# Nanobody swaps against a Methylacidiphilaceae ferredoxin subunit

The starting design is a 126-residue nanobody that sits with CDR2 and CDR3 against its target, the nitrite reductase (NADH) small subunit/3-phenylpropionate/trans-cinnamate dioxygenase ferredoxin subunit from Methylacidiphilaceae. Every structure and binding outcome here is computed rather than measured.

Target: MAKFKCPFKASEIPEGGAKCIELEGKKIAIFCYKGAYYALDDTCPHEGGPLSEGFLEEGEVECPWHGARFSLKTGEVLCGPATKGVTAYHCQKIGEDLEVEI

Starting design: EVQLLESGGGEVQPGGSLRLSCAASGFTISTYLMSWYRQAPGKQREWVSTIGIRGLTAYAESVKGRFTISRDNAKNTLYLQMSSLRAEDTAVYYCAAADPSSGGKSYRTDEGMKYWGQGTLVTVKP

The two are predicted to dock like this:
């Protein structure tokens, strides 16, 4: 696994918000939820909906297209219509920067 | 034929409230991402709020805590309850619908919307 610094500061993601970034050819959604940062594949496995545009509640992200839910911590699918999870990446704040392990 | 018909706009004093309605026909709103947008004079149209398929909501930072999006699926109608209105909320408000299967376009931009209403004017007096 390799570590990558995001091209934006942690403060650019407001609480309950997200940004989508491409790192090493992967689309990654980075979320700020209750003061912590989480990174998941951005692409919902159901039909490709963007998780970075999803809705956050109860430690989960809901895909905006058809309402599939995934754990922010693990990427596991918690509610259909998706039938499989997404990859969760280790993400941490270092100073004002965000680091993602791919 | 698909139509989105906004109503409920008007003049209001600062700090006042309005409820906007958007009656939909020709499709079922519970199967679409339903949004409100607004366009102030001389500015680009901006996203205000969206209600997702399962009823979770998202808001632009400028309206959080003051506006509430909701829907009544039995009436096929979308609402925007606006409170604590400010002069900067003066705009034409548009109802819009995004087909979730539309192939990756963001619902926070005009290009992501499949259907648009004609708008209703909200004026907050100085």
């Amino acid at each position: 696994m390799a570590k990558f610094k995001c091209p934006f500061k942690a403060s650019e993601i407001p609480e309950g918000g997200a940004k989508c970034i491409e790192l090493e050819g992967k689309k990654i959604a980075i979320f700020c939820y209750k003061g912590a940062y989480y990174a998941l594949d951005d692409t919902c496995p159901h039909e490709g909906g963007p998780l970075s545009e999803g809705f956050l509640e109860e430690g989960e992200v809901e895909c905006p297209w058809h309402g599939a839910r995934f754990s922010l911590k693990t990427g596991e699918v918690l509610c259909g219509p998706a039938t499989k999870g997404v990859t969760a990446y280790h993400c941490q704040k270092i100073g004002e920067d965000l680091e993602v392990e791919i | 034929e698909v139509q989105l018909l906004e109503s409920g706009g008007g003049e209001v004093q600062p700090g006042g409230s309005l409820r906007l309605s958007c009656a939909a026909s020709g499709f079922t709103i519970s199967t679409y991402l339903m949004s409100w947008y607004r366009q102030a004079p001389g500015k680009q149209r901006e996203w205000v709020s969206t209600i997702g398929i399962r009823g979770l909501t998202a808001y632009a930072e400028s309206v959080k805590g003051r506006f509430t999006i909701s829907r009544d699926n039995a009436k096929n109608t979308l609402y925007l309850q606006m409170s604590s209105l400010r002069a900067e909320d003066t705009a034409v408000y548009y109802c819009a619908a995004a087909d979730p299967s539309s192939g990756g376009k963001s619902y926070r931009t005009d290009e992501g919307m499949k259907y648009w209403g004609q708008g209703t004017l909200v004026t907050v007096k100085p």

Numbering is sequential along each chain, not an antibody scheme, and residues belong to the binder unless marked as the target's. In CDR2, I53 rests on target H66, R54 on target E62 and G67, and L56 and A58 on target F55. In CDR3, P100 lies against target W65, while S106 and Y107 hydrogen-bond to target E53. Each mutant is compared with its parent, the best design so far.

## 1. S101→L/G104→I/S106→I

S101 and G104 graze target H66 and W65 respectively, and S106 hydrogen-bonds to target E53. The mutant is predicted to bind worse than the parent and is dropped. It has no reliable pose, but isoleucine cannot make serine's side-chain hydrogen bond, which may contribute.

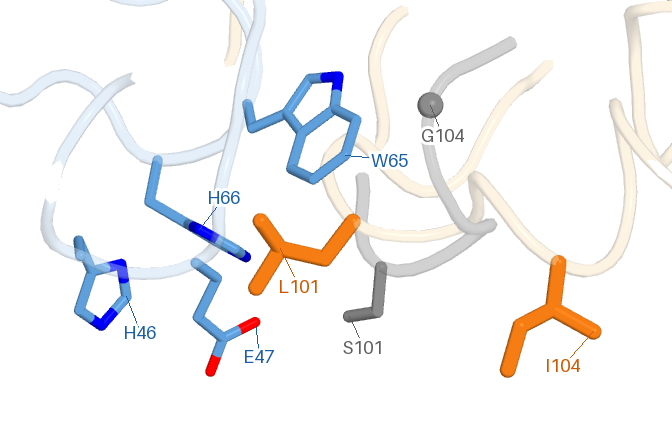
S101→L/G104→I on the parent's pose near target W65 and H66, with old side chains gray, new ones orange and target residues blue. The close-ups each come from a single predicted structure, whose polar contacts are dashed; the discussion ignores those that don't recur across predictions.

## 2. R54→I/P100→W

R54 hydrogen-bonds to the target backbone at G67 and G80, and P100 meets target W65. Introducing these swaps lowers predicted binding, so the parent stays. The pose is uncertain; losing arginine's hydrogen bonds or adding tryptophan's bulk could each be responsible.

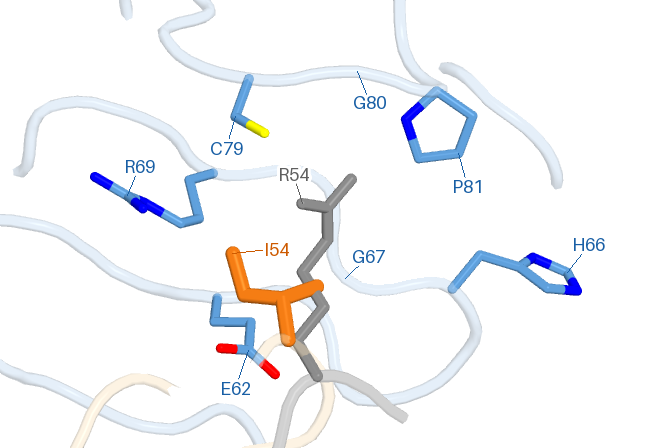
R54→I beside target E62, G67 and G80.

## 3. R54→G/L56→R

R54 holds the target backbone, while L56 lies across target F55, E57 and E62. With both swapped, the parent is expected to remain the better binder, and it stays. No dependable pose emerges. Glycine removes the side chain at 54 entirely, which may obscure whatever arginine does at 56.

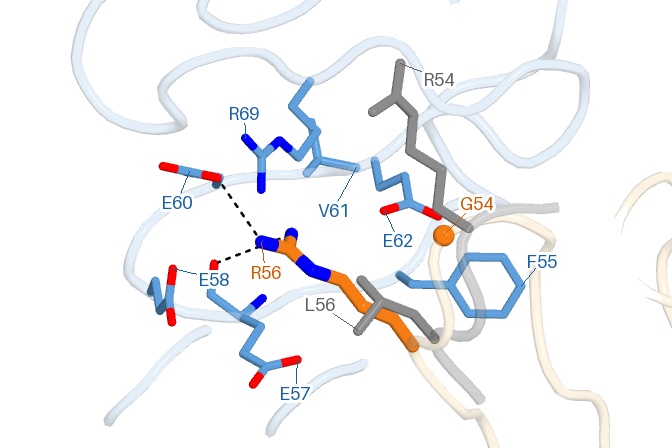
R54→G/L56→R near target F55, E57 and E62.

## 4. L56→R/A98→L/K105→R

L56 offers only hydrocarbon to target E57 and E62, and A98 and K105 make no steady contact. Together, the swaps help predicted binding, and this mutant becomes the parent.

R56 keeps leucine's packing and adds salt bridges to target E57, E58, E60 and E62, despite the like charge of target R69 nearby. L98 makes no steady contact, and R105 only brushes target E53 and W65. Pairing a positive charge with the acidic cluster is the likeliest explanation, though no swap is tested alone.

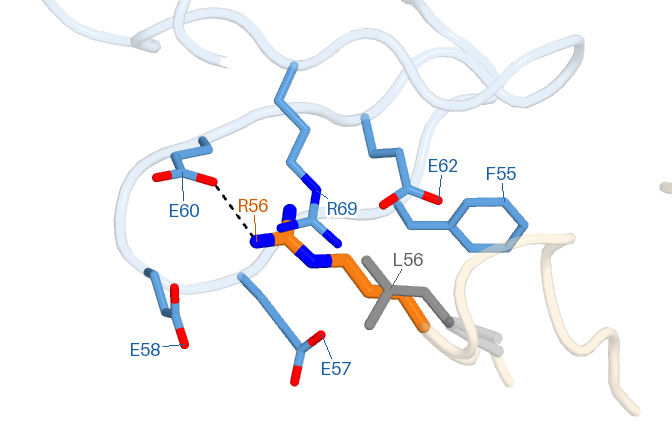
L56→R among target E57, E58, E60 and E62.

## 5. G52→W/G103→M

G52 skims target F55, and G103 skims target W65. Versus the parent, the mutant is predicted to be much the weaker binder and is discarded. It cannot be placed confidently; perhaps position 52 has no room for an indole ring.

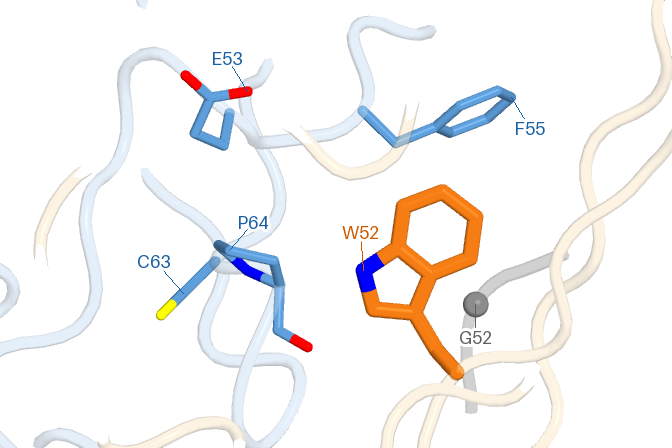
G52→W beside target F55 and P64.

## 6. G52→Y/G103→W

The same glycines, lightly touching target F55 and W65, both become aromatic. This form is modelled to grip far less tightly and is set aside. With no clear pose, crowding and lost backbone flexibility are both plausible causes.

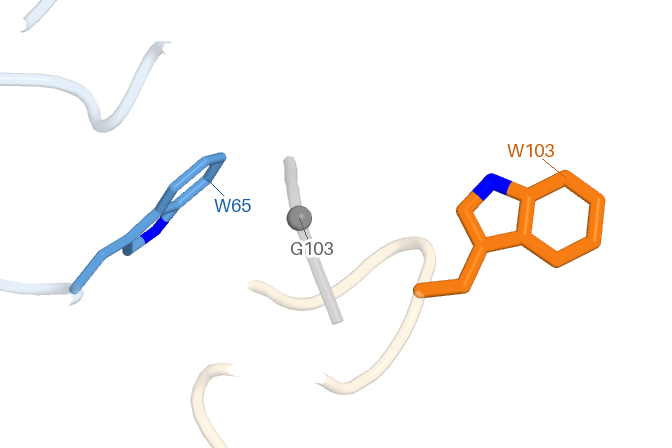
G103→W on the parent's pose beside target W65.

## 7. G52→P/G103→R/S106→R

Both glycines change again, along with S106, a hydrogen-bond partner of target E53. The mutant is a far worse binder in the prediction, and the parent stands. Its pose is unresolved. Proline may distort CDR2, or arginine may be too long for serine's place despite its complementary charge.

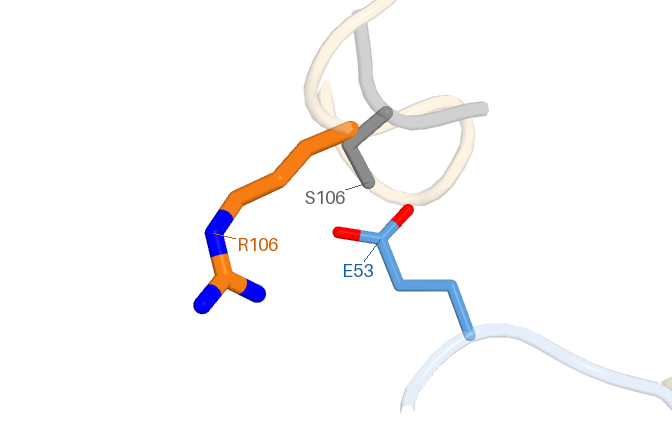
S106→R on the parent's pose beside target E53.

## 8. I53→T/S106→N

I53 covers target H66, and S106 bonds to target E53. Introducing these swaps sharply lowers computed binding, so neither is kept. There is no trustworthy pose, but threonine offers less nonpolar surface, and asparagine may miss serine's hydrogen-bond geometry.

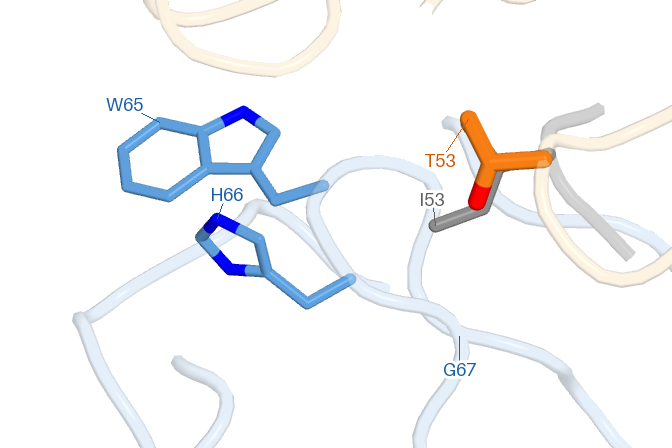
I53→T near target W65, H66 and G67.

## 9. L98→A/P100→G/R105→K

L98 has no steady contact, P100 rests on target W65, and R105 brushes target E53 and W65. With these swaps, the parent is roughly matched in predicted binding and remains in place.

G100 only grazes target W65 and H66. Y107 gains a hydrogen bond from its backbone to target E53 but leaves target F55. Since 98 and 105 revert with little net effect, R56 looks more likely to explain mutant 4.

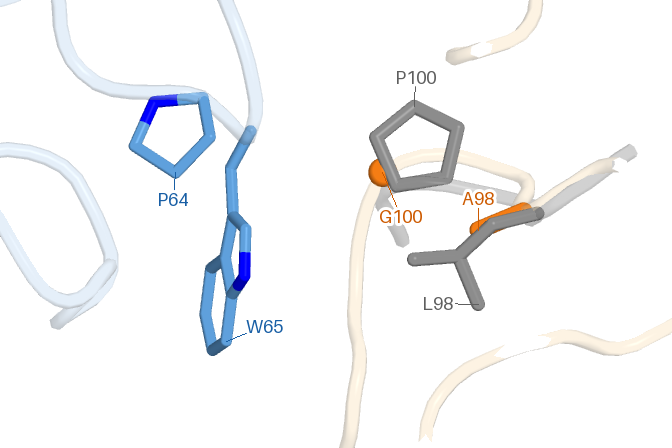
L98→A/P100→G near target P64 and W65.

## 10. G103→E/R105→F/Y107→W

G103 and R105 lightly touch target W65, while Y107 lies against target E53, F55 and P64. The swaps hardly change predicted binding and are not carried forward.

E103 now leans on target W65, and F105 on target P50, E53, P64 and W65. W107 keeps the hydrogen bond to the backbone of target E53 but loses target P64. The gains and losses may offset one another.

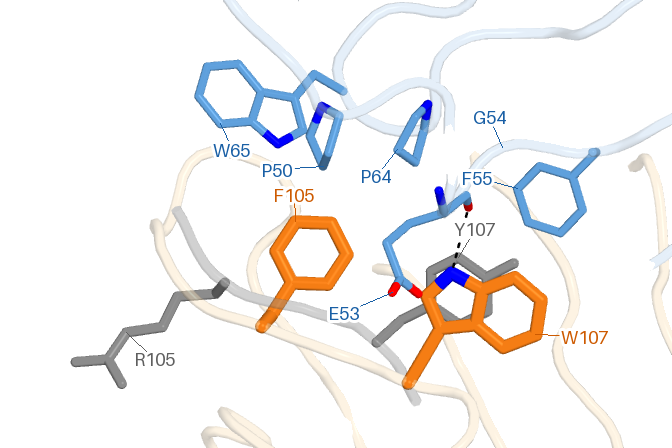
R105→F/Y107→W near target P50, E53, F55 and W65.

## 11. I29→L/L33→A

In CDR1, I29 makes no steady contact, and L33 presses on target F55 and P64. Versus the parent, this mutant is predicted to be the stronger binder and replaces it.

L29 still lacks a steady contact, and A33 scarcely reaches target P64. Elsewhere, framework E61 meets target P14, P100 adds target H66, and Y107 bonds through its backbone to target E53 while leaving target F55. The smaller residue at 33 may let the binder settle differently, although the two swaps are not separated.

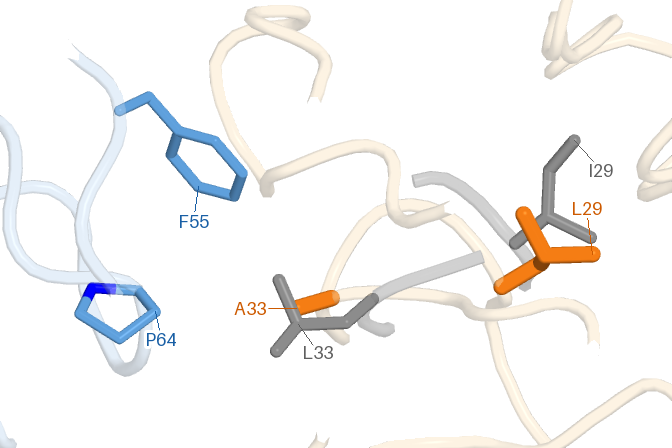
I29→L/L33→A with target F55 and P64.

## 12. I51→L/G103→V

I51 grazes target F55, and G103 grazes target W65. This form is predicted to grip far less tightly and is dropped. It lacks a reliable pose, and such marginal contacts do not explain the loss, especially as mutant 10 tolerates a side chain at 103.

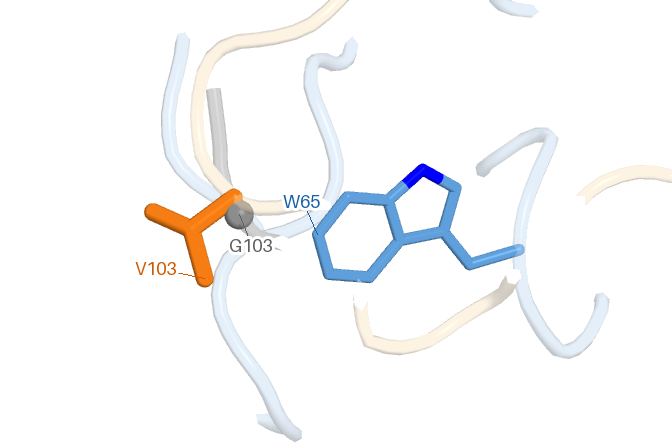
G103→V beside target W65.

## 13. S106→K/R108→K

S106 hydrogen-bonds to target E53, and R108 lies against the same glutamate. The mutant is computed to be a far worse binder, so the parent stays. The pose is uncertain, but the result suggests that fit around target E53 matters more than added positive charge.

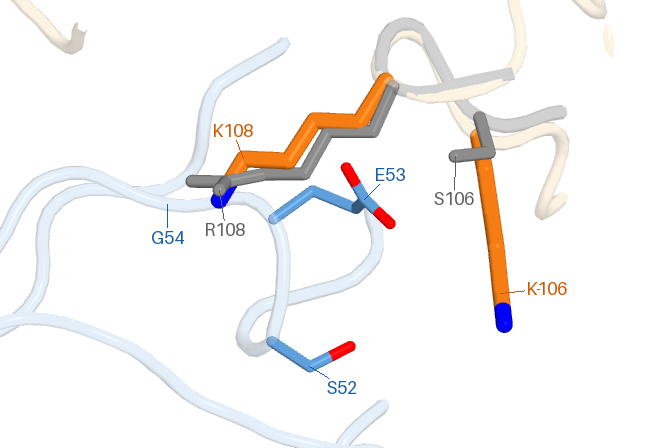
S106→K/R108→K near target S52, E53 and G54.

## 14. P100→R/T109→D

P100 sits against target W65 and H66, and T109 has no steady contact. Introducing the pair greatly lowers predicted binding, and it is discarded. No clear pose results. Arginine may fit poorly against the two rings, or aspartate may be unwelcome near an acidic target.

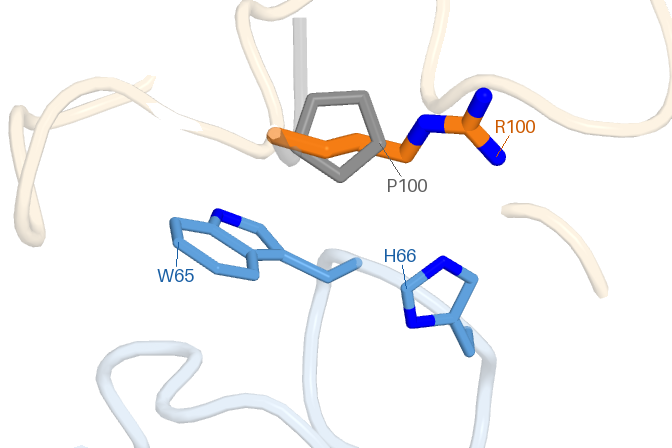
P100→R beside target W65 and H66.

## 15. T50→W/I53→T/R54→D

T50 contacts target F55, I53 target H66, and R54 target E62, G67 and G80. With all three swapped, the parent is expected to be the better binder by far, and it stays. The mutant cannot be placed reliably. Aspartate could repel target E62, and the other swaps could spoil packing.

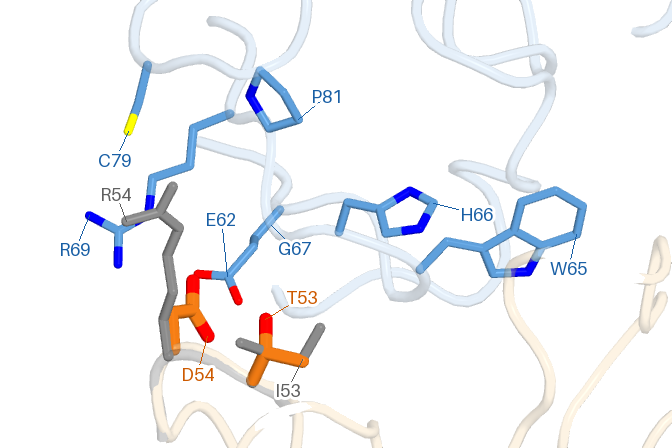
I53→T/R54→D on the parent's pose near target E62, H66 and G67.

## 16. R56→I/S106→K/R108→Y

R56 bridges the target's glutamate cluster, while S106 and R108 engage target E53. These swaps badly hurt predicted binding and are not kept. Although the pose is unresolved, isoleucine cannot form salt bridges, and both acidic sites are probably disturbed.

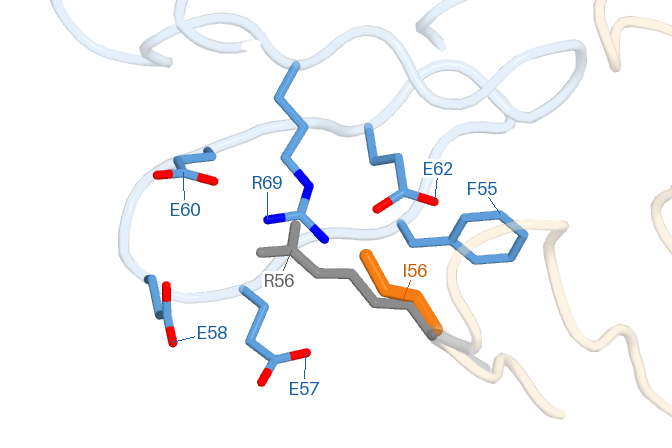
R56→I on the parent's pose among target E57, E58, E60 and E62.

## 17. G52→Y/I53→T

G52 skims target F55, and I53 rests on target H66. Versus the parent, the mutant is predicted to be much weaker and is dropped. It has no dependable pose. Crowding at 52 and reduced packing at 53 would both fit the earlier results.

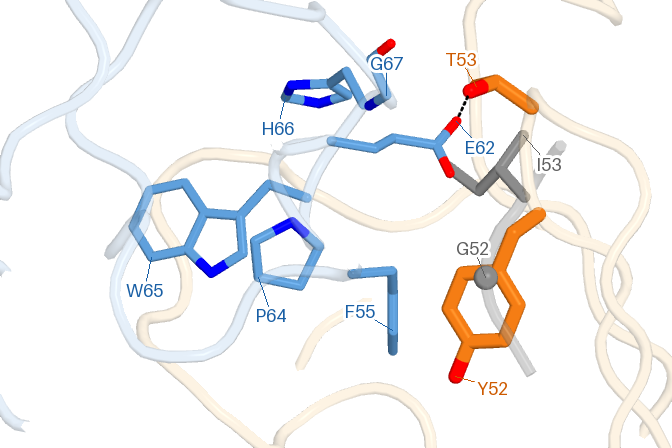
G52→Y/I53→T near target F55, P64 and H66.

## 18. A33→V/L98→R

A33 just reaches target P64, and in this parent L98 lies against target W65. The swapped form is modelled to grip far less tightly, so the parent stands. Its pose is unclear; valine's branching or a partly buried charge at 98 might be to blame.

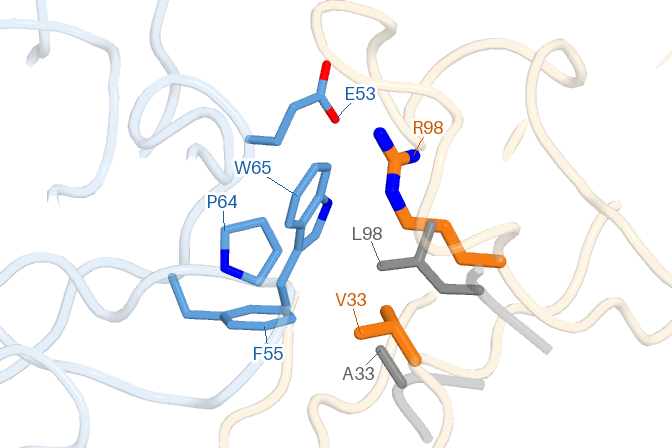
A33→V/L98→R near target F55, P64 and W65.

## 19. T109→N/M113→A

Neither of these CDR3 residues contacts the target steadily. The mutant is predicted to be a far better binder and becomes the parent.

N109 and A113 make no steady contact either. However, R105 gains a salt bridge to target D42 and a hydrogen bond to the backbone of target G48, while approaching the like charge of target K27. Y107 loses its packing on target E53 and its bond to that residue's backbone. The swaps probably act indirectly by reshaping CDR3, and neither can be credited alone.

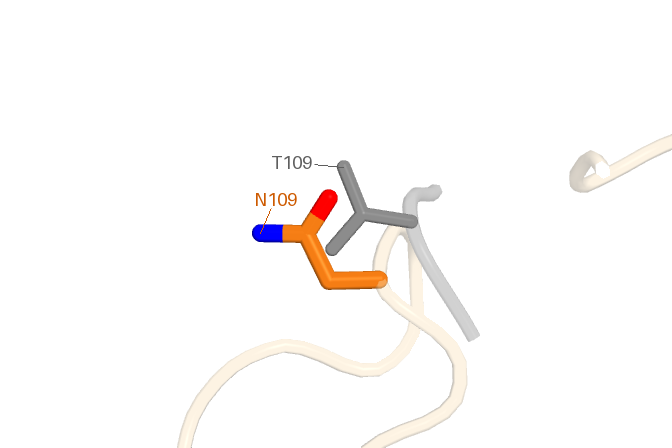
T109→N, with no target residue close enough to draw.

## The final design

Mutant 19 is the best overall, with a confidently modelled interface and far better predicted binding than the start. It carries I29→L/L33→A/L56→R/A98→L/K105→R/T109→N/M113→A.

Final design: EVQLLESGGGEVQPGGSLRLSCAASGFTLSTYAMSWYRQAPGKQREWVSTIGIRGRTAYAESVKGRFTISRDNAKNTLYLQMSSLRAEDTAVYYCAALDPSSGGRSYRNDEGAKYWGQGTLVTVKP

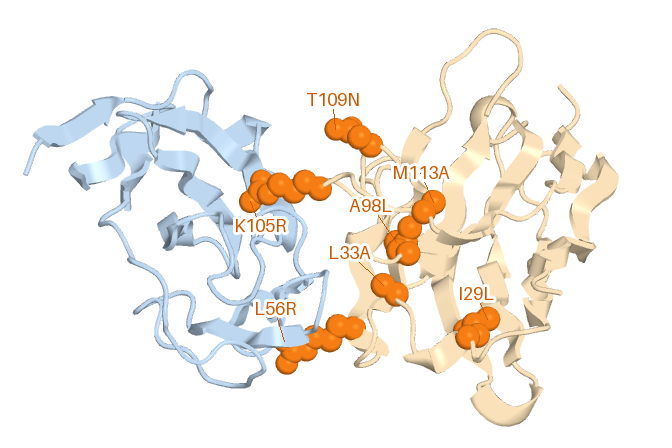
The final complex, with the target pale blue, the binder pale orange and side chains that differ from the start as orange spheres.

## What this target wants

The predictions favor arginine at three sites: 56 for target E57, E58, E60 and E62; 54 for the target backbone at G67 and G80; and 105, in the final pose, for target D42, T43 and G48. Around target E53, they favor a small hydroxyl side chain at 106, supported by the backbones of Y107 and R108.

The target's rings are met mostly by compact side chains: T50 and A58 on target F55, I53 on target H66, and P100 on target W65 and H66. Aromatic Y107 covers target P64 and W65. Alanine at 33 and 113 accompanies predicted gains, each alongside a second swap.

The predictions disfavor mutants with aromatics or proline at 52, threonine at 53, or any tested replacement of R54 or S106, although these always come with other swaps. Positive charge appears to need the right placement: even beside target E53, mutants with lysine or arginine at 106 are predicted to bind far worse.